# Side-chain changes in an antibody Fv against MED18

The target is Arabidopsis thaliana MED18, subunit 18 of the Mediator of RNA polymerase II transcription.

Target sequence: MSMECVVQGIIETQHVEALEILLQGLCGVQRERLRVHELCLRSGPNLGVVSSEVRLLCDLDQPEPTWTVKHVGGAMRGAGADQISVLVRNMIESKVSKNALRMFYALGYKLDHELLKVGFAFHFQRTAHISVSVSSVNKMPKVHAIDEAVPVTPGMQIVDVTAPATSENYSEVAAAVSSFCEFLAPLVHLSKPSISTGVVPTAAAAAASLMSDGGGTTL

Starting Fv: VH: QVQLVQSGAEVKKPGASVKVSCKASGYFFASYAMNWMRQAPGQGLEWMGFINANTGLPMYADKFQGRVTFTLDTSISTAYMELSRLRSDDTAVYYCARDDMFALYFDYWGQGTLVTVSS VL: DVVMTQSPLSLPVTLGQPASISCRSSQSLVWDDGNTMLHWYLQKPGQSPQLLIYKVSNRDSGVPDRFSGSGSGTDFTLKISRVEAEDVGVYYCMQSTESPYTFGQGTKLEIK

Predicted structure:
């Protein structure tokens, strides 16, 4: 079963350069530019009582945009989840064609929200594959109007740390992610993201949730 | 096929301890939590806690904290429940049941182990 | 602790007739993600409990469609559209929204 471990935090834009330098030193690889149009789709009531979330990601940092689908499933919950410092959730990811959006609409999915994420990423590939991204999260005033995108939280950027896992090894991956986050703690506090409704909240709701949970900038 | 097979019935005196085993088969043991419930004669079900087979970490219901211990032997896919300082009101059928830690319901149960505590 | 209250505690039913079992919780069973962690188990005579319905309304594999679950918040119902002889046993609701996980008192269904 394919899973991922996730933590998130917020950093002030003025501190992003210091975090980038730290990540360069820790990861030892060239940073990747990040410019991604993210469409979050949810199954409607007519697809049954259990909602599911699909994210379509279009990488705009390529001469020809490439598409990825993420099917985001249920997260670990309850007292067992409280024993683990990261969010553990089911997740399946695949490369797809540009026609995937039309296909999901035909299946009865509806657009819940969309984002433009702009920033950079690093990958740490030792005992676990850890991906770190630092990005401004932007909303569009009109559907798909990427050129008109505006920051959801001006002056703040979101730090995402993710690592793929399985149902057999997620505790080891979680421990690796937690240890990695301690190296970042001087510059950013990373914690579990909110898991409300089993569907990823809008960018504004996610940013507000992180701010209310004390996942703000340090220094 | 998922199967949970528990150890046989036990008769104990007050003050003793009992250790019940639950051997799992037909699935990846480390991917689930093992829960323990009990049912006194003629009464309902009571949750005692669980152990996460992935982390090895137990969680105990407050009522049993300090008297119950959950352990694993992952080499034989077996969970254990030990209850100490037994009293007559600990007489019950004890059940193991699996959950996947995401759904938090018990899809497979052991057959039960009767523990009788009498002087 | 979340208190789960079932009614009736004893339910004699004529074969082929419908049956309905109520379960009420002392607080909402809805998680902040919208999931409602209310489950139903059947314990047939001399057997261990078996899962019947999970998350209010989802039938477990192999459970006949004459069983249905409904409800929201604090009030839940299990219905059997046409009672058969094999439905005899004790029905339990359980919440797993909050530790400790708690069960209702049980409803004993009998054929009269």

The site centres on two loop-rich target segments, G74 to Q83 and S167 to E172, together with strand residues M3 and V88 to N90 and the loop I195 to T197. Numbering is sequential along each chain, and antibody residues are marked heavy or light. All structures and binding outcomes here are computed; none is measured. Each variant is compared with its parent, the best design so far.

## Heavy CDR-H2 and CDR-H3, and light CDR-L1

Heavy P58->H/M101->Y replaces a proline whose backbone hydrogen-bonds to target Q83 and a methionine lying against target M76 and Y170. If these changes are made, predicted binding is far poorer. No reliable pose emerges, and neither change can be blamed alone.

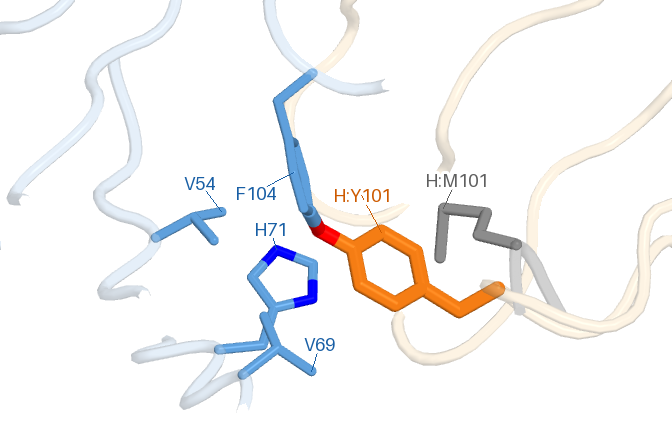
Heavy M101->Y near target V54, V69, H71 and F104, with the parent overlaid on the new pose (old side chain gray, new orange, target blue). These views use one predicted model apiece and draw its polar contacts as dashes; the text follows the consensus of the predictions, so the two can differ.

Light D32->N/D33->L removes two carboxylates that graze the target around S196, the second also brushing target R77. Swapping in this pair is expected to leave a much weaker binder. The Fv cannot be placed with confidence, perhaps because negative charge near that arginine matters.

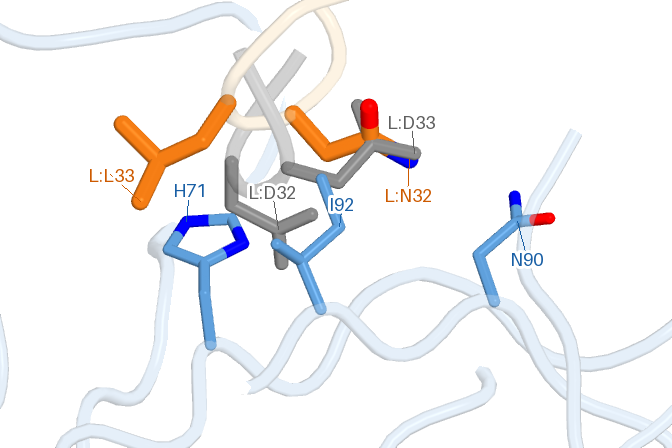
Light D32->N/D33->L near target H71, N90 and I92, with the parent overlaid.

Light D32->E/M37->L lengthens the first of those aspartates and replaces a methionine with no persistent target contact. Following these changes, the target is predicted to be bound better, and the variant becomes the parent. Light E32 and L37 only skim target I195 and R77, respectively. Target R77 gains a hydrogen bond to the heavy F102 backbone, although it also nears the like charge of light K55. Better seating of this arginine may explain the gain.

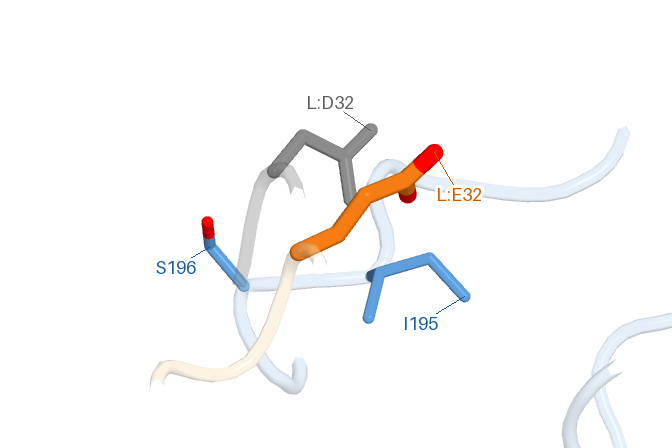
Light D32->E beside target I195 and S196.

## The heavy-chain loops

Heavy A30->K/N54->Q alters an alanine grazing target S167 and an asparagine that meets target Y170 and hydrogen-bonds to target S167, E168 and S171. When both enter the binder, computed affinity rises sharply, and both are carried forward. Heavy K30 remains peripheral, whereas heavy Q54 bonds to the target backbone at S167, Y170 and S171 and rests along N169 to S171. Heavy F102 also reaches target N90. The longer amide plausibly fits the loop better, although its contribution is not isolated.

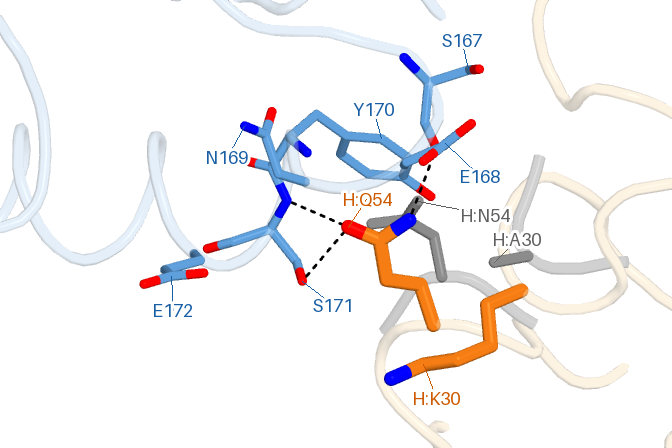
Heavy A30->K/N54->Q along target S167 to E172.

Heavy N52->H puts a ring in place of an amide hydrogen-bonded to target Y170. If it is made, modelled binding is far poorer. No dependable pose results; the imidazole may be unable to reproduce the amide's bonding geometry.

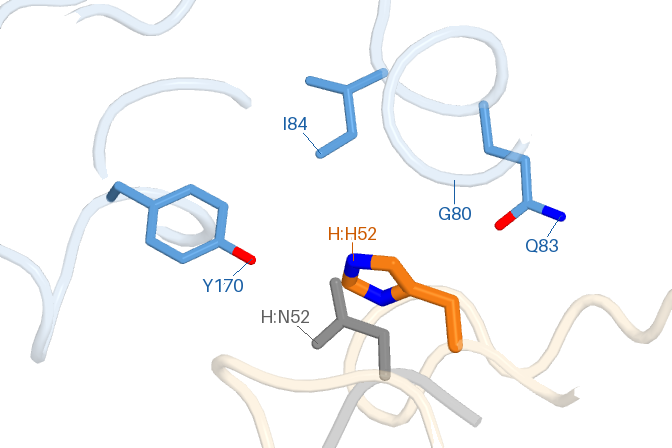
Heavy N52->H among target G80, Q83, I84 and Y170.

Heavy F102->Q replaces a ring contacting target M3, G74 to M76 and V88 to N90. Swapping in glutamine is predicted to weaken the binder greatly. The complex has no well-defined arrangement, suggesting that a polar amide cannot replace this broad nonpolar packing.

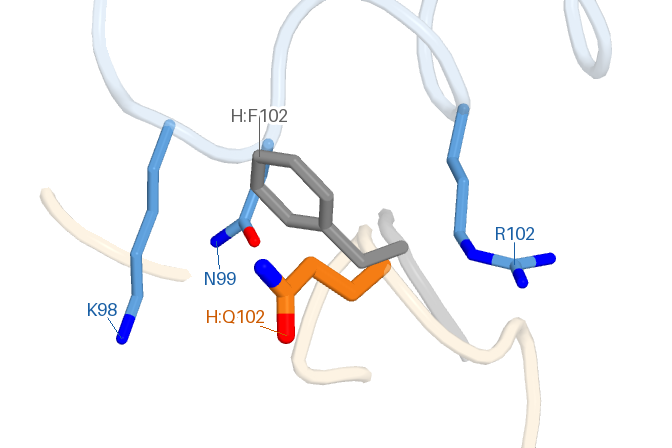
Heavy F102->Q near target K98, N99 and R102, with the parent overlaid.

Heavy S31->N enlarges a serine bonded to both the backbone and side chain of target S167. Following this change, the target is expected to be bound far worse. The asparagine retains only the side-chain bond, and packing is lost elsewhere, including heavy F28 against target E168. A small hydroxyl probably allows a closer approach.

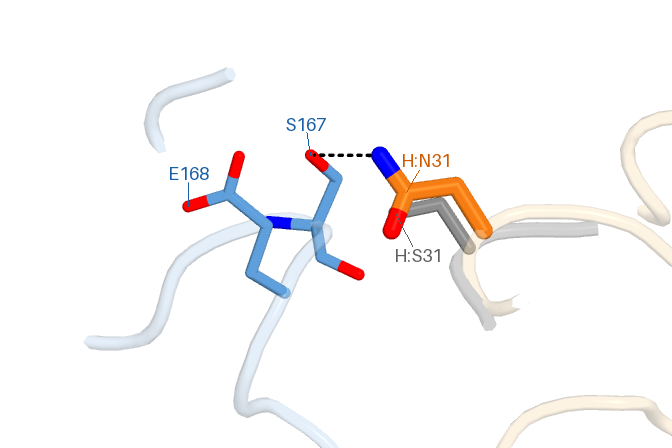
Heavy S31->N beside target S167 and E168.

## Light CDR-L1 at target R77 and G78

Light W31->H shrinks a ring resting on target R77 and G78. When histidine is introduced, predicted affinity roughly holds, and the parent is retained. The smaller ring still meets target R77. Heavy F102 loses some strand contacts, possibly offset by light K55 no longer lying near the arginine.

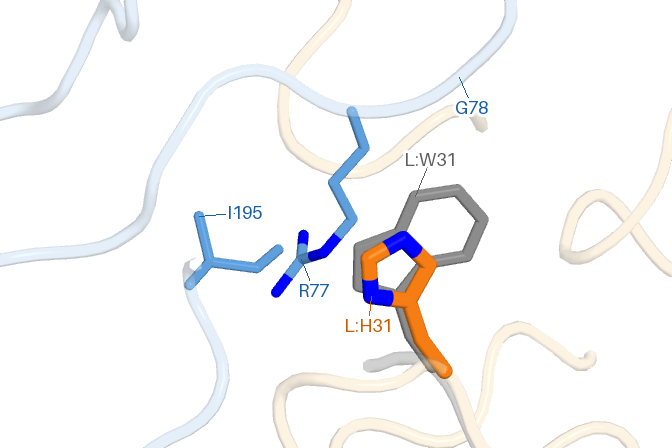
Light W31->H with target R77, G78 and I195.

Light W31->Y exchanges the same tryptophan for a phenol ring. If this change is made, computed binding is slightly better, and the variant becomes the parent. Tyrosine keeps the target R77 contact, while heavy N52 gains a bond to the target A79 backbone amid other gains and losses. All three rings seem adequate against the arginine, and the contacts do not clearly explain tyrosine's edge.

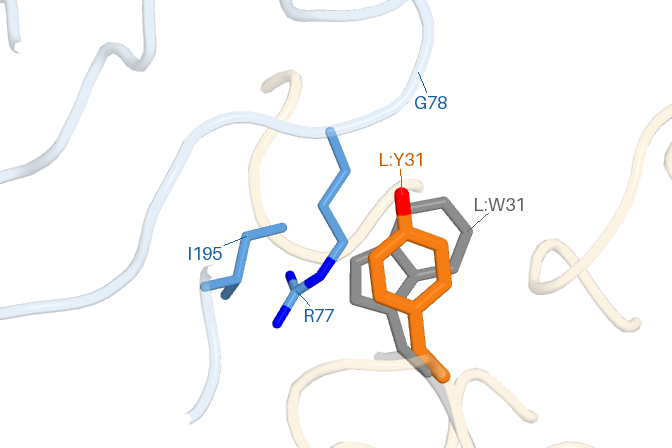
Light W31->Y with target R77, G78 and I195.

## Both chains around target R77 and Y170

Heavy N52->W/light N35->L replaces two amides, the first bonded to target Y170 and the second lying against target R77. Swapping them in leaves a weaker predicted binder. Leucine keeps its contact, and tryptophan spreads over target M76, Q83, I84, Y170 and S171, but the bonds to target Y170 and A79 disappear. As with histidine, a ring at heavy 52 appears a poor substitute, although the light change may contribute.

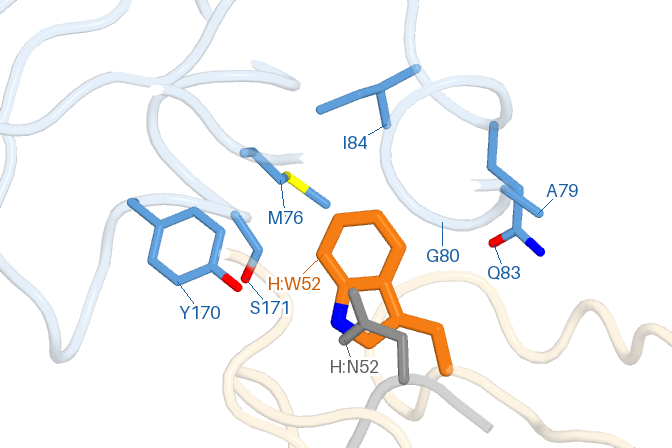
Heavy N52->W among target M76, Q83, I84, Y170 and S171.

Heavy A103->D/light L37->Q alters an alanine grazing target R77 and a leucine now packed against it. Following these changes, the target is modelled as bound about equally well, so the parent stays. The aspartate forms no salt bridge and the glutamine scarcely reaches the arginine. New bonds from light E32 to target S194 and S196 may balance the lost packing.

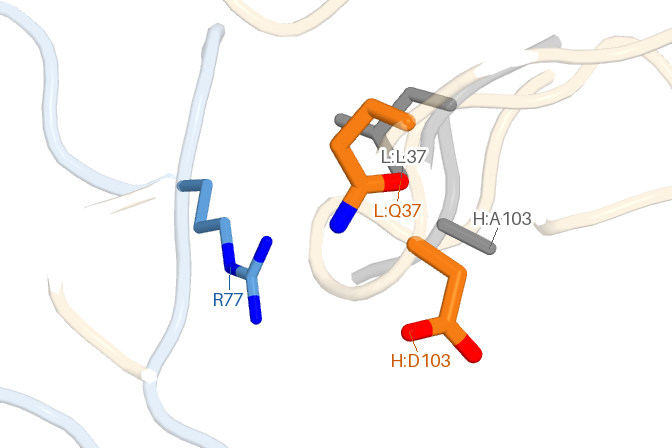
Heavy A103->D/light L37->Q around target R77.

Heavy A103->S/light S99->V changes that alanine and a CDR-L3 serine lacking stable target contact. When both are introduced, predicted affinity rises slightly, and both are kept. Heavy S103 remains marginal, but light V99 meets target A79 and light Y31 bonds to the target G78 backbone. The added nonpolar contact may help, although neither change is tested alone.

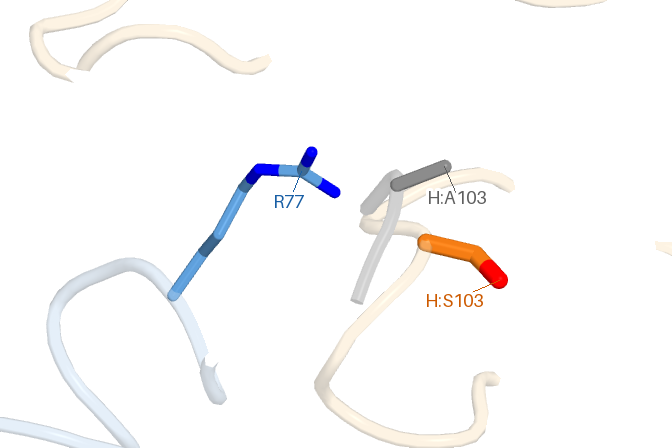
Heavy A103->S beside target R77.

## The heavy-chain rim and core

Heavy K30->H replaces a lysine that only brushes target S167. If it is made, binding is expected to be poorer. Histidine lies against target E168, and light CDR-L1 adds bonds to target T197, so the contacts do not explain the decline.

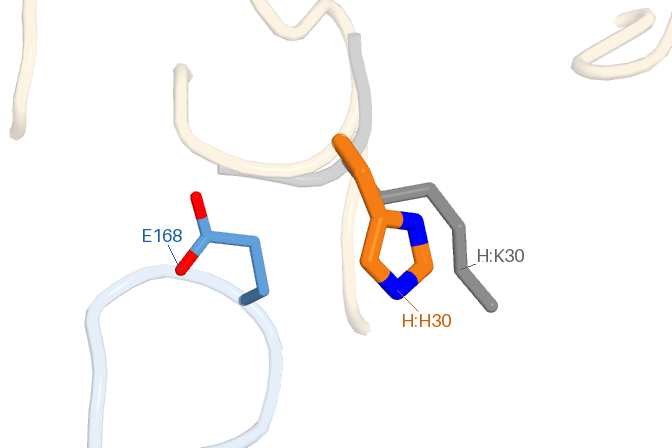
Heavy K30->H beside target E168.

Heavy Q54->H removes the amide bonded to the target backbone at S167, Y170 and S171. Swapping in histidine is predicted to give a far weaker binder. The ring touches target I84 and bonds to target S171, but the backbone bonds vanish, as does the bond from heavy N52 to target Y170. Both amides tried here bind the loop backbone, which is probably this position's main role.

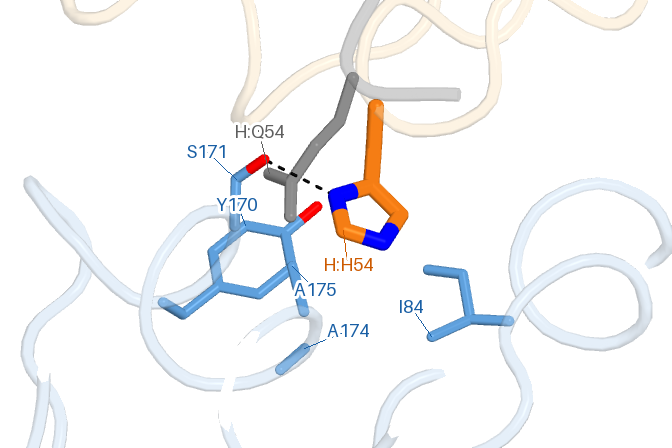
Heavy Q54->H near target I84, Y170 and S171, with the parent overlaid.

Heavy P58->L/F102->E replaces the proline bonded to target Q83 and the ring spanning target M3, M76 and V88. Following these changes, the target is expected to be bound far worse. No credible pose remains. A charge on this packing surface is probably costly, consistent with the glutamine variant, although losing proline may also matter.

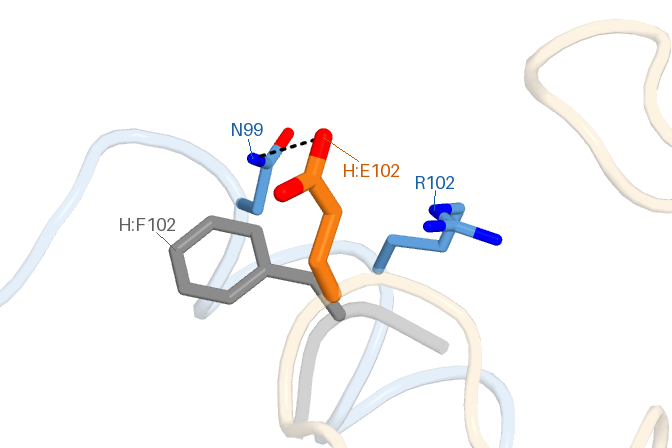
Heavy F102->E near target N99 and R102, with the parent overlaid.

## The whole interface

The best design carries heavy A30->K/N54->Q/A103->S and light W31->Y/D32->E/M37->L/S99->V. It has a confidently modelled interface and far better predicted binding than the start.

Final Fv: VH: QVQLVQSGAEVKKPGASVKVSCKASGYFFKSYAMNWMRQAPGQGLEWMGFINAQTGLPMYADKFQGRVTFTLDTSISTAYMELSRLRSDDTAVYYCARDDMFSLYFDYWGQGTLVTVSS VL: DVVMTQSPLSLPVTLGQPASISCRSSQSLVYEDGNTLLHWYLQKPGQSPQLLIYKVSNRDSGVPDRFSGSGSGTDFTLKISRVEAEDVGVYYCMQSTEVPYTFGQGTKLEIK

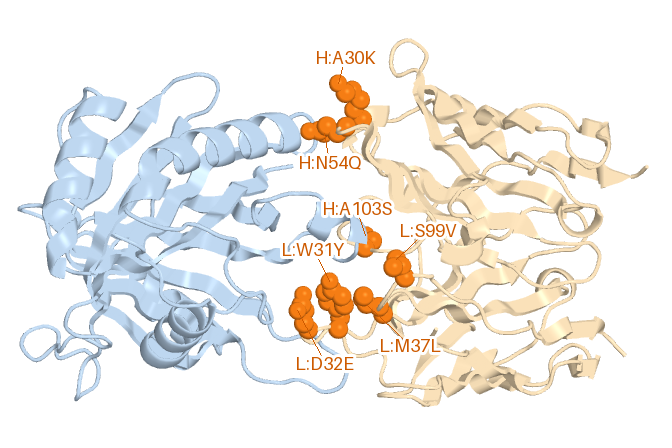
The final complex, with the target pale blue, the binder pale orange and changed side chains as orange spheres.

The predictions favor phenylalanine at heavy 102 against target M76 and the adjacent strands, and precise hydrogen bonding to target S167 to S171 from serine at heavy 31, asparagine at heavy 52 and glutamine at heavy 54. Around target R77 to A79, they favor an aromatic at light 31, marginally tyrosine. Paired changes also support acids at light 32 and 33, the latter forming a salt bridge with target R77, along with leucine at light 37 and valine at light 99.

They disfavor rings at heavy 52 and 54, histidine at heavy 30, asparagine at heavy 31 and polar side chains at heavy 102. Heavy P58 and M101 are best retained, although neither is varied alone.